The target was a PhoU domain-containing protein from Kutzneria.

Target sequence: MRKVHHRHLRRLGDELAAMCGLVGEAMQRASQALLDADLVIAEKVIADDAKIVRARAECEEHAHELLSAHTDLRAVFTVLHAADRLEQMGDLALHIARTTRRRHPAPVLPELLRDTFADLGQLAVTLANTTEQVLRTRDPELTDFLDSCDDIMDDLYRAVSTAVTAADWPHGVAAAVDVALLGQCYERFADHAVSLARRTSVLSGGKLAASA

Starting minibinder sequence: SSYFEERLRQLVAAADAFLASDGDDDDPDHVAERWRLTFFLATSIFYYGHAWLASPDGGGLDEFLNHEVVRRAFERLRQLGLSEEEIQEFIDRL

This is the structural model for those sequences.
């Protein structure tokens, strides 16, 4: 039943895009909470994580329906992989919010790194929004933009690494570890977004390409 | 967790080599290396601790802190210059 397969795949694509929207909102709010040391926003991100968990579970249930419909197993695995990546991206936003809550009322970020983390946050949100567009439109031309963003993310993450490893770091080892782990959250979020967008753009064309 | 354990062993060995050297704290390169070792060692403990505590097969925090290589790593942090207060603050964040 080819028409049933297309309706199920389109439904799952829309569900993945909606889940990506939730993840992007979580990252935007988590970054805002981090920059402003805002407990109220951090608590909202933590509470709203349940929506992302439910969205993943719904995607998995619908993907299992496709298995019984004799659909292309590659399409099913691509959907399951995408849902898993999106939940991991949500977990990274959740970690940022939890770190903010743990350190409140003290800010996590030293002043010298606020602009760098503002840029990391903005870039992560841009990547999530672009990935959502790829999931909705299957436009492969958006993947070149994602590659450019990934390069910028690498440079920003390198700036964080350079700061925390500098011999004149004045904030102690605990602060250096906090900052490094947060930088890794943004870098991993970006890596998942790019990988996810590339894998799902292949699905829409029915062509085989690198799944990274 | 095998990856994190092996990386921590390598950093402990690097700290041992550094501590055995005759470097001078007036030498900027020696001071920079002390901080880099301190940072990488602390970061590696944190990554390993998170992996340990997240694993369904891992023990609790007390078992992690008593793990042979983890104990050695904290001792090297003390020898590199961390106070007991700084060590406890780090443990509290695990």
């Amino acid at each position: 039943m080819r028409k049933v397969h297309h309706r199920h795949l389109r439904r799952l694509g829309d569900e993945l895009a909606a889940m990506c929207g939730l993840v992007g909102e979580a990252m935007q709010r988590a970054s805002q909470a981090l920059l402003d040391a805002d407990l109220v926003i951090a608590e909202k991100v933590i509470a709203d994580d349940a929506k992302i968990v439910r969205a993943r579970a719904e995607c998995e249930e619908h993907a299992h329906e496709l298995l019984s419909a004799h659909t292309d197993l590659r399409a099913v695995f691509t959907v399951l992989h995408a849902a898993d990546r999106l939940e991991q991206m949500g977990d990274l936003a959740l970690h940022i919010a939890r770190t903010t809550r743990r350190r409140h009322p003290a800010p996590v970020l030293p002043e010298l790194l606020r602009d760098t983390f503002a840029d990391l946050g903005q870039l992560a949100v841009t990547l999530a929004n672009t990935t959502e567009q790829v999931l909705r439109t299957r436009d492969p031309e958006l993947t070149d933009f994602l590659d450019s963003c990934d390069d910028i993310m690498d440079d920003l993450y390198r700036a964080v690494s350079t700061a925390v490893t500098a011999a004149d770091w004045p904030h102690g080892v605990a602060a250096a570890v906090d900052v490094a782990l947060l930088g890794q959250c943004y870098e991993r979020f970006a890596d998942h977004a790019v990988s996810l967008a590339r894998r799902t753009s292949v699905l829409s064309g029915g062509k085989l390409a690198a799944s990274a | 967790s095998s990856y994190f354990e092996e990386r921590l062993r390598q950093l402990v060995a690097a700290a041992d080599a550094f501590l055995a050297s005759d470097g001078d704290d007036d030498d900027p390169d020696h001071v920079a290396e002390r901080w880099r070792l301190t940072f990488f060692l602390a970061t590696s403990i944190f990554y390993y601790g998170h992996a340990w505590l997240a694993s369904p097969d891992g023990g609790g925090l007390d078992e992690f802190l008593n793990h042979e290589v983890v104990r050695r790593a904290f001792e090297r942090l003390r020898q590199l210059g961390l106070s007991e207060e700084e060590i406890q603050e780090f443990i509290d964040r695990l």

Every structure here is a computed model of binder and target together, and every binding outcome is a prediction drawn from those models, not a measurement.

## Variant 1: F39E+L82R

Let's begin with two changes that traded hydrophobic side chains for charged ones. Phe39, on the binder's second helix, lay against the target's Val164, Thr165, Ala176 and Ala180, while Leu82, in a binder loop, touched the target's Val173. Predicted affinity fell, and the starting design remained the parent. The variant could not be placed reliably on the target. Charges on a largely nonpolar surface were a plausible cause, though we can't single out either change.

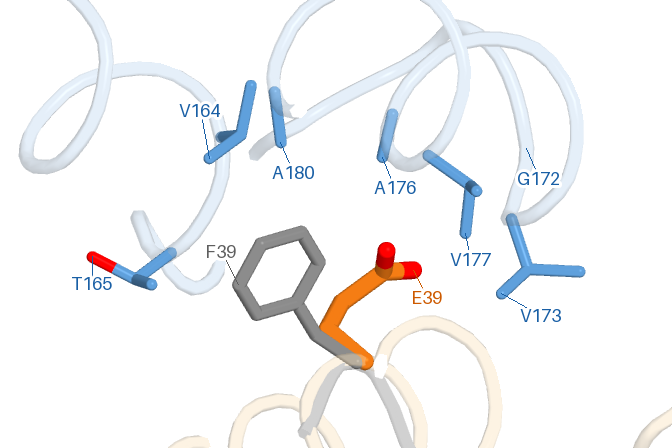
F39E laid onto the parent's pose near Val164, Thr165, Ala176 and Ala180, with the old side chain gray, the new one orange and target residues blue. Dashes in these pictures mark polar contacts in a single prediction; the text follows the consensus of the predictions, so the two can differ.

## Variant 2: F46V

Farther along helix 2, the binder's Phe46 rested on Val177 and Leu181 of the target. Valine here brought a large predicted gain, and this variant became the parent. Val46 kept only the Leu181 contact, and the binder's Arg93 slipped off the target's Ala174. Lost contacts hardly explain a gain; perhaps the ring had been too bulky for the helix to settle comfortably.

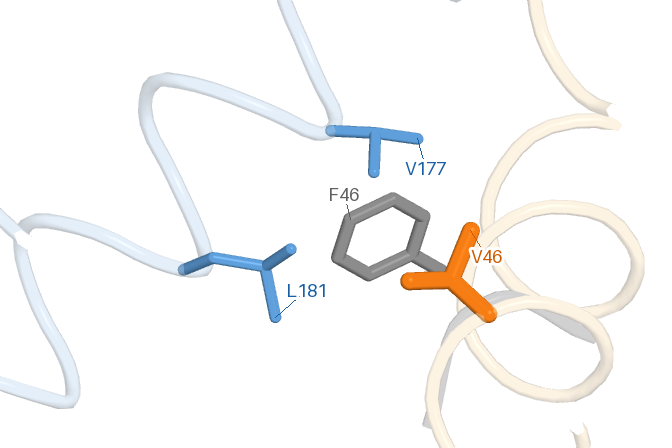
F46V beside the target's Val177 and Leu181.

## Variant 3: F39I

Back at binder position 39, isoleucine replaced the ring that covered the target's Val164, Thr165, Ala176 and Ala180. Predicted affinity hardly moved, so the parent stayed. Ile39 held on to just Thr165 and Ala176, and the binder's Phe90 left the target's Ala174. But the binder's Phe40 and Thr43 settled against the target's Thr165 and Val177, respectively, which may have compensated.

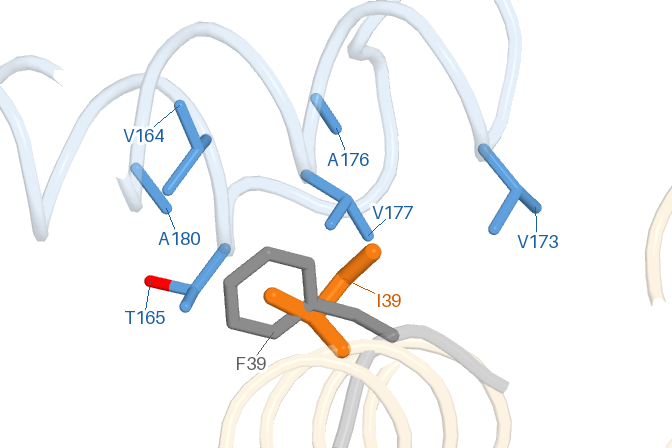
F39I among target residues including Val164, Thr165, Ala176 and Ala180.

## Variant 4: R93Y

Now over to the binder's helix 5, where Arg93 formed a salt bridge with the target's Asp178, close to the like charges of its Arg102 and Arg103. Tyrosine was disfavored by the calculation and was not kept. It lay against Arg102, Asp178 and Leu181 and hydrogen-bonded to Asp178. Apparently neither that packing nor relief from the neighboring arginines repaid the loss of the salt bridge.

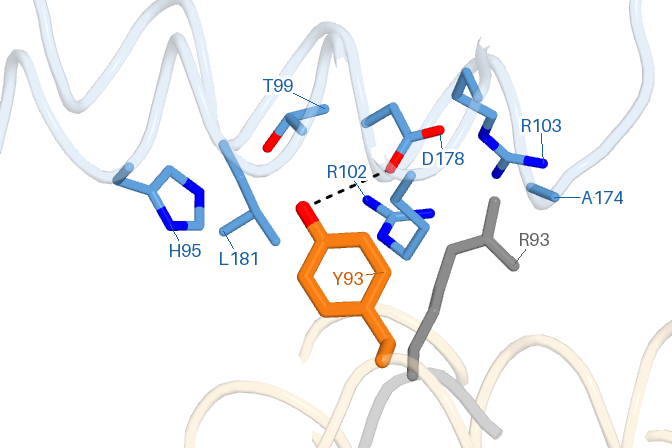
R93Y with the target's Arg102, Arg103, Asp178 and Leu181.

## Variant 5: T43L

The binder's Thr43, on helix 2, only grazed the target's Val177. With leucine in its place, predicted affinity rose, and the change was carried forward. Leu43 reached both Val177 and Leu181, and the binder's Phe40 came against the target's Thr165. A longer, nonpolar side chain probably suited this hydrophobic patch better than a short one bearing a hydroxyl.

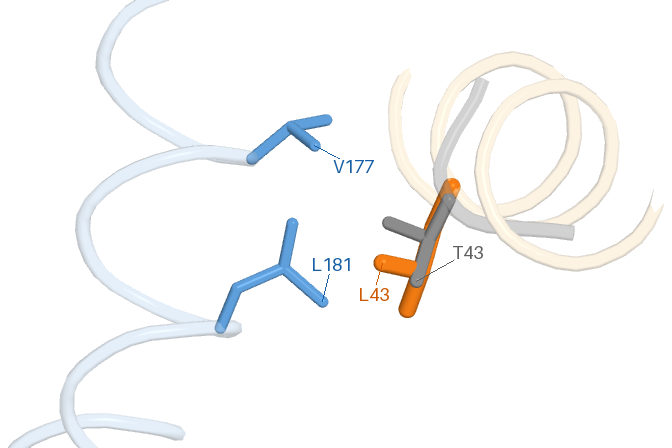
T43L next to Val177 and Leu181 of the target.

## Variant 6: Y47Q

One turn along, the binder's Tyr47 leaned on the target's Leu181 and hydrogen-bonded to its Gln184. The glutamine variant was superior by the score and took over as parent. Yet Gln47 merely brushed those same residues, so the contacts offer no clear explanation. This edge of the site may have preferred a slimmer, flexible side chain that was still polar.

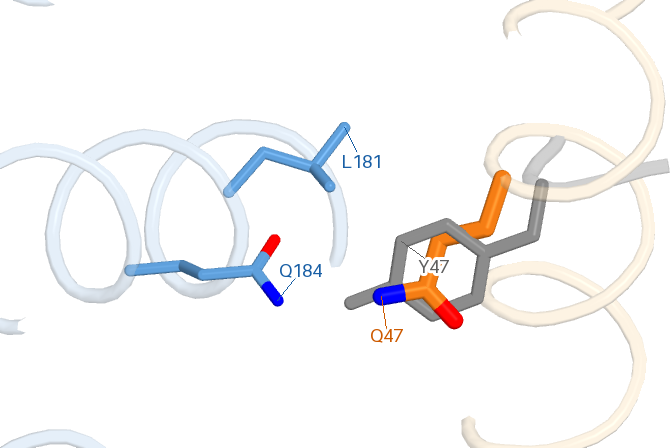
Y47Q facing the target's Leu181 and Gln184.

## Variant 7: F39L

In this parent, the binder's Phe39 touched the target's Val164, Thr165, Ala176, Val177 and Ala180. Leucine came out about even by the score, and phenylalanine was retained. Leu39 kept all those partners except Ala180, which the binder's Leu43 picked up. The binder's Gln47 also met the target's Leu181 and hydrogen-bonded to Gln184. A sizable aliphatic group seemed able to stand in for the ring.

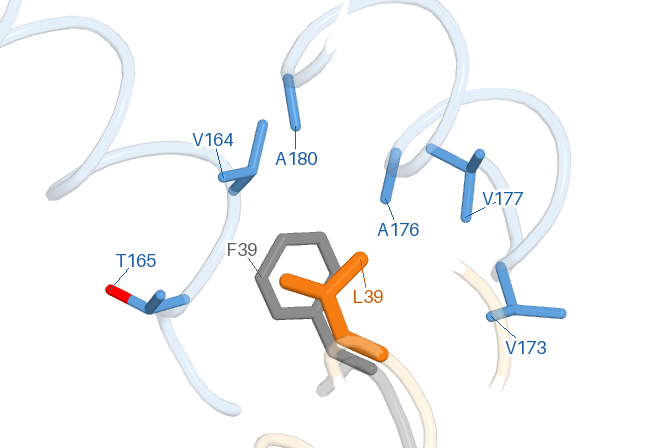
F39L with the target's Val164, Thr165, Ala176, Val177 and Ala180.

## Variant 8: R93K

What about a different positive side chain at binder position 93? Arginine there touched the target's Ala174 and paired with Asp178, near Arg103. Lysine left predicted affinity essentially unchanged, and the parent stood. Lys93 preserved both contacts while sitting near Arg102 and Arg103, and the binder's Gln47 and Glu89 gained contact with the target's Leu181 and Ala174, respectively. Set beside the tyrosine result, this suggested that charge mattered more than exact shape.

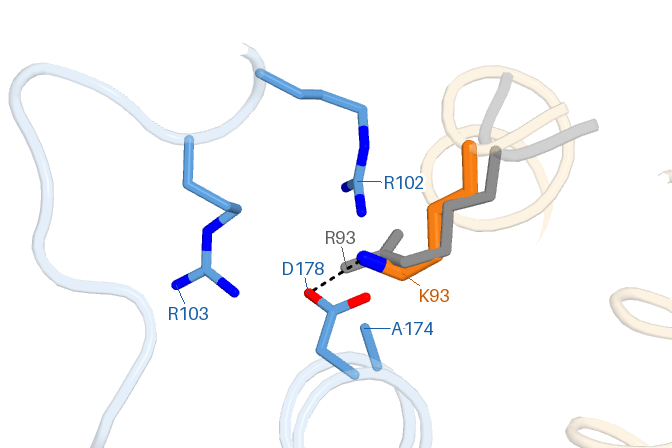
R93K near the target's Arg102, Arg103, Ala174 and Asp178.

## Variant 9: F39V

Next, valine replaced the binder's Phe39, which spanned the target surface from Val164 and Thr165 to Ala176, Val177 and Ala180. This was predicted to weaken binding and was dropped. Val39 reached only Ala176, and the binder's Arg93 lost the target's Ala174. New contacts from the binder's Arg36, Leu43 and Gln47 apparently fell short of compensating. Isoleucine and leucine had been tolerated, so valine was probably just too small.

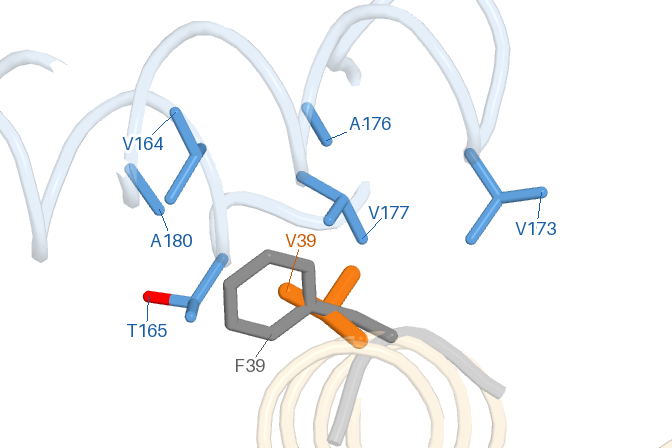
F39V opposite the target's Val164, Thr165, Ala176, Val177 and Ala180.

## Variant 10: Q47I

The binder's Gln47, in light contact with the target's Leu181 and Gln184, became isoleucine. Predicted affinity fell sharply, and glutamine stayed. Ile47 only skimmed Leu181, while at the target's Ala174 the binder's Glu89 gained contact and Arg93 lost it. These small shifts don't account for so large a loss, but a branched side chain unable to hydrogen-bond was plausibly a poor neighbor for Gln184.

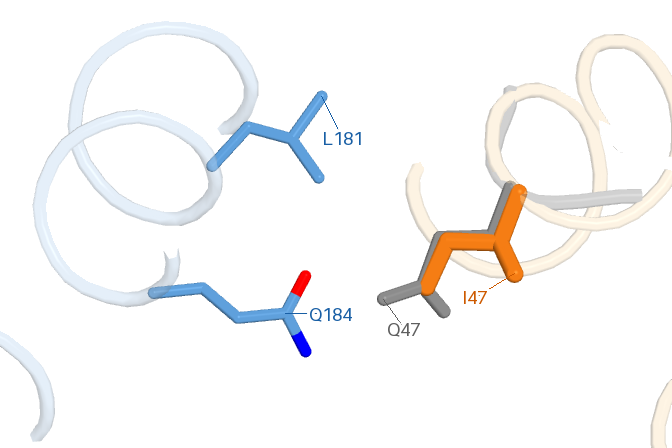
Q47I alongside Leu181 and Gln184 of the target.

## Variant 11: W35M

Now look toward the other end of helix 2. The binder's Trp35 hydrogen-bonded to the target backbone at Val164 and Ala166, and nestled among Thr165, Ala167, Trp169, Gly172, Val173 and Ala176. Methionine produced a large predicted loss, leaving the parent in place. Of that whole network, only the Ala167 contact survived. Hydrophobicity alone seemed insufficient here, since methionine has neither the broad face of an indole nor its NH donor.

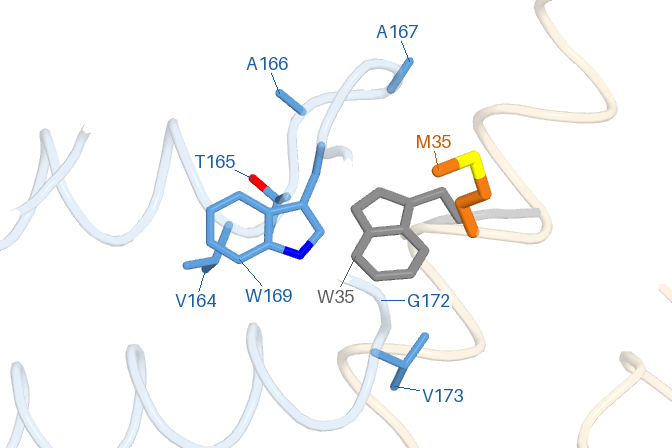
W35M with the target's Val164, Thr165, Ala166, Ala167, Trp169 and Val173.

## Variant 12: R36Q

Next door, the binder's Arg36 made only glancing contact with the target's Thr165. The calculation had no real preference between it and glutamine, so arginine remained. Gln36 touched Thr165 just as lightly, suggesting that the charge at this peripheral position contributed little.

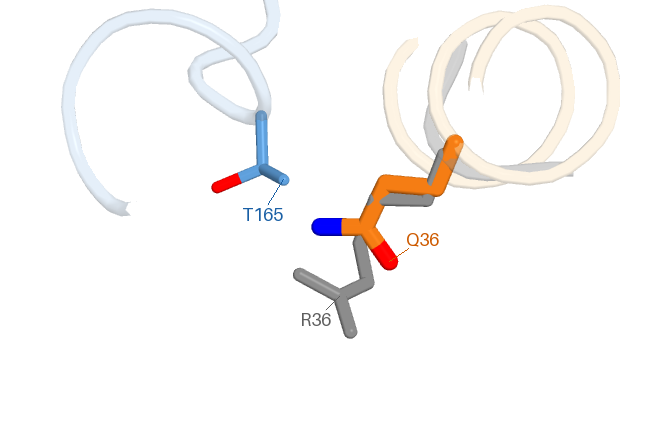
R36Q beside the target's Thr165.

## Variant 13: L82A

Here the binder's loop residue Leu82, which rested on the target's Val173, was trimmed to alanine. There was no appreciable predicted gain or loss, and the change was not adopted. Ala82 had no lasting target contact, and the binder's Phe90 came off the target's Val177. Meanwhile, the binder's Glu89 and Arg93 pressed against the target's Ala174 and Asp178, respectively. The leucine contact looked dispensable.

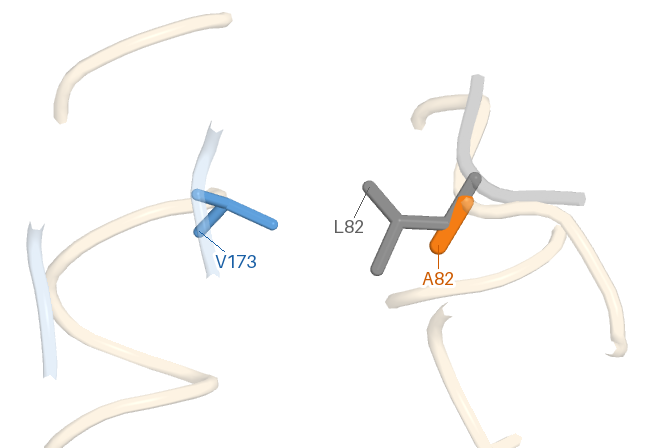
L82A near the target's Val173.

## Variant 14: A32L+A42V

Two alanines on the binder's helix 2 were enlarged together. Ala32 had just reached the target's Ala167, and Ala42 its Val173 and Val177. The variant was far inferior by the score and was set aside. Both new side chains sat more firmly on those partners, and the binder's Gln47 hydrogen-bonded to the target's Gln184. But notice the binder's Trp35: it lost Thr165, Ala167 and its hydrogen bond to the Ala166 backbone. Extra bulk at either position may have shifted it out of place.

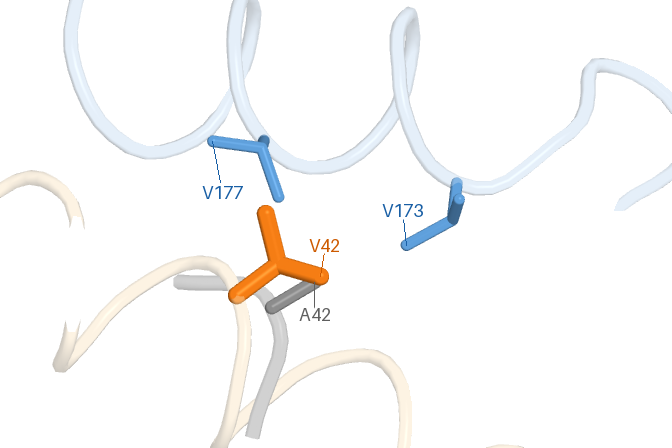
A42V with Val173 and Val177 of the target.

## Variant 15: Q47M+R93E

This pair altered the binder's Gln47, which grazed the target's Leu181 and Gln184, and its Arg93, which touched Ala174 and paired with Asp178. The calculation strongly disfavored the combination, and neither change was kept. Met47 lay against Leu181, Glu93 formed a salt bridge with the target's Arg102 instead, and the binder's Glu89 took up the Ala174 contact. Losing the Asp178 pairing, losing polarity at 47, or both could have been responsible.

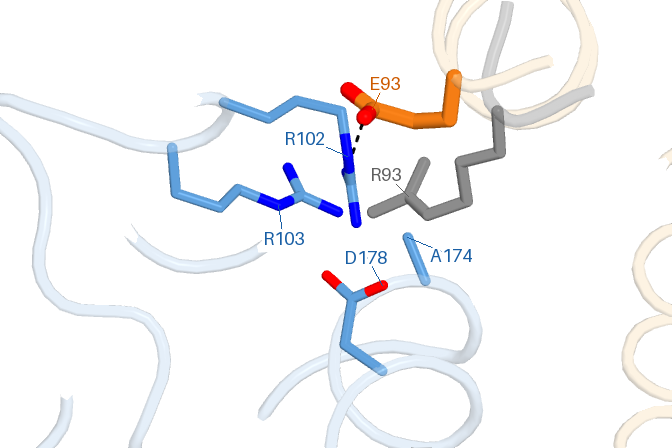
R93E among the target's Arg102, Arg103, Ala174 and Asp178.

## Variant 16: A32S+F90V

The binder's Ala32, at the fringe of the target's Ala167, became serine, and its Phe90, lying across the target's Val173, Ala174 and Val177, became valine. Together they were predicted to strengthen binding, giving a new parent. Ser32 still only brushed Ala167, Val90 scarcely reached Val173, and the binder's Phe39 lost the target's Val177. The contacts leave this gain unexplained. Less crowding is one possibility, but neither change was tested alone.

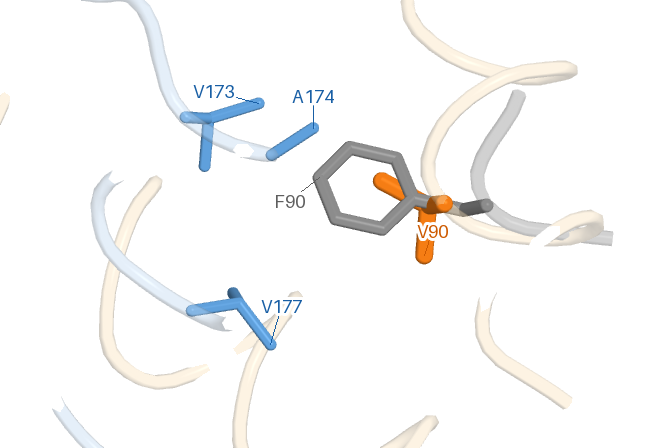
F90V by the target's Val173, Ala174 and Val177.

## Variant 17: L43I

The binder's Leu43, by now touching the target's Val177, Ala180 and Leu181, was exchanged for its isomer. Predicted affinity held about level, and leucine stayed. Ile43 gave up Ala180 but kept Val177 and Leu181, so covering that hydrophobic pair was probably what counted.

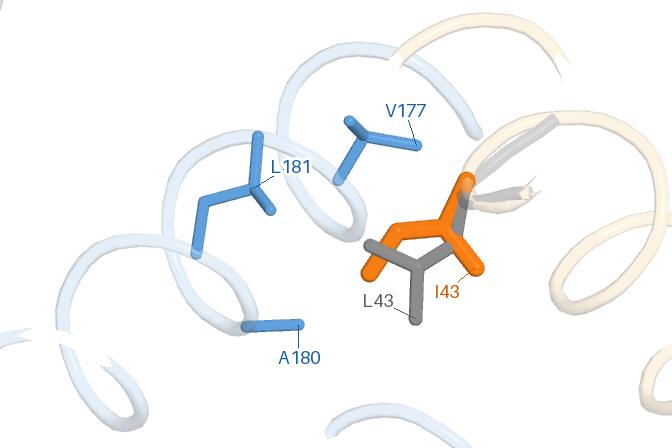
L43I with the target's Val177, Ala180 and Leu181.

## What the predictions favored

The best design overall was variant 16, which carried A32S+T43L+F46V+Y47Q+F90V. It was far superior to the start by the score, and its interface was modeled with confidence.

Final sequence: SSYFEERLRQLVAAADAFLASDGDDDDPDHVSERWRLTFFLALSIVQYGHAWLASPDGGGLDEFLNHEVVRRAFERLRQLGLSEEEIQEVIDRL

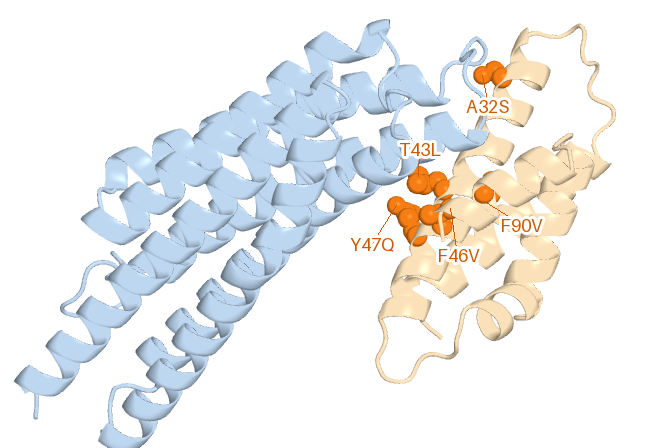
The whole final complex, with the target pale blue, the binder pale orange and side chains that differ from the start as orange spheres.

So what did this target want from a binder? The predictions favored a helix laid along its largely nonpolar surface from Val164 to Leu181, anchored by a tryptophan at binder position 35 that both packed broadly and hydrogen-bonded to the target backbone. At binder position 39 they favored a hydrophobic side chain larger than valine, and at 43 a leucine or isoleucine to cover the target's Val177 and Leu181.

Around that core, they favored glutamine at binder position 47, which hydrogen-bonded to the target's Gln184 in the final model, and arginine or lysine at 93 to pair with the target's Asp178. The binder's Arg36 and Leu82 seemed less important, tolerating glutamine and alanine, respectively.

More contact did not reliably mean higher predicted affinity. On the binder, valine was preferred to phenylalanine at 46, and also at 90 when accompanied by Ser32. The things to avoid, by these predictions, were methionine at 35, valine at 39, isoleucine at 47, giving up the positive charge at 93, putting charges at 39 and 82 together, and enlarging 32 and 42 together at the expense of the tryptophan's contacts.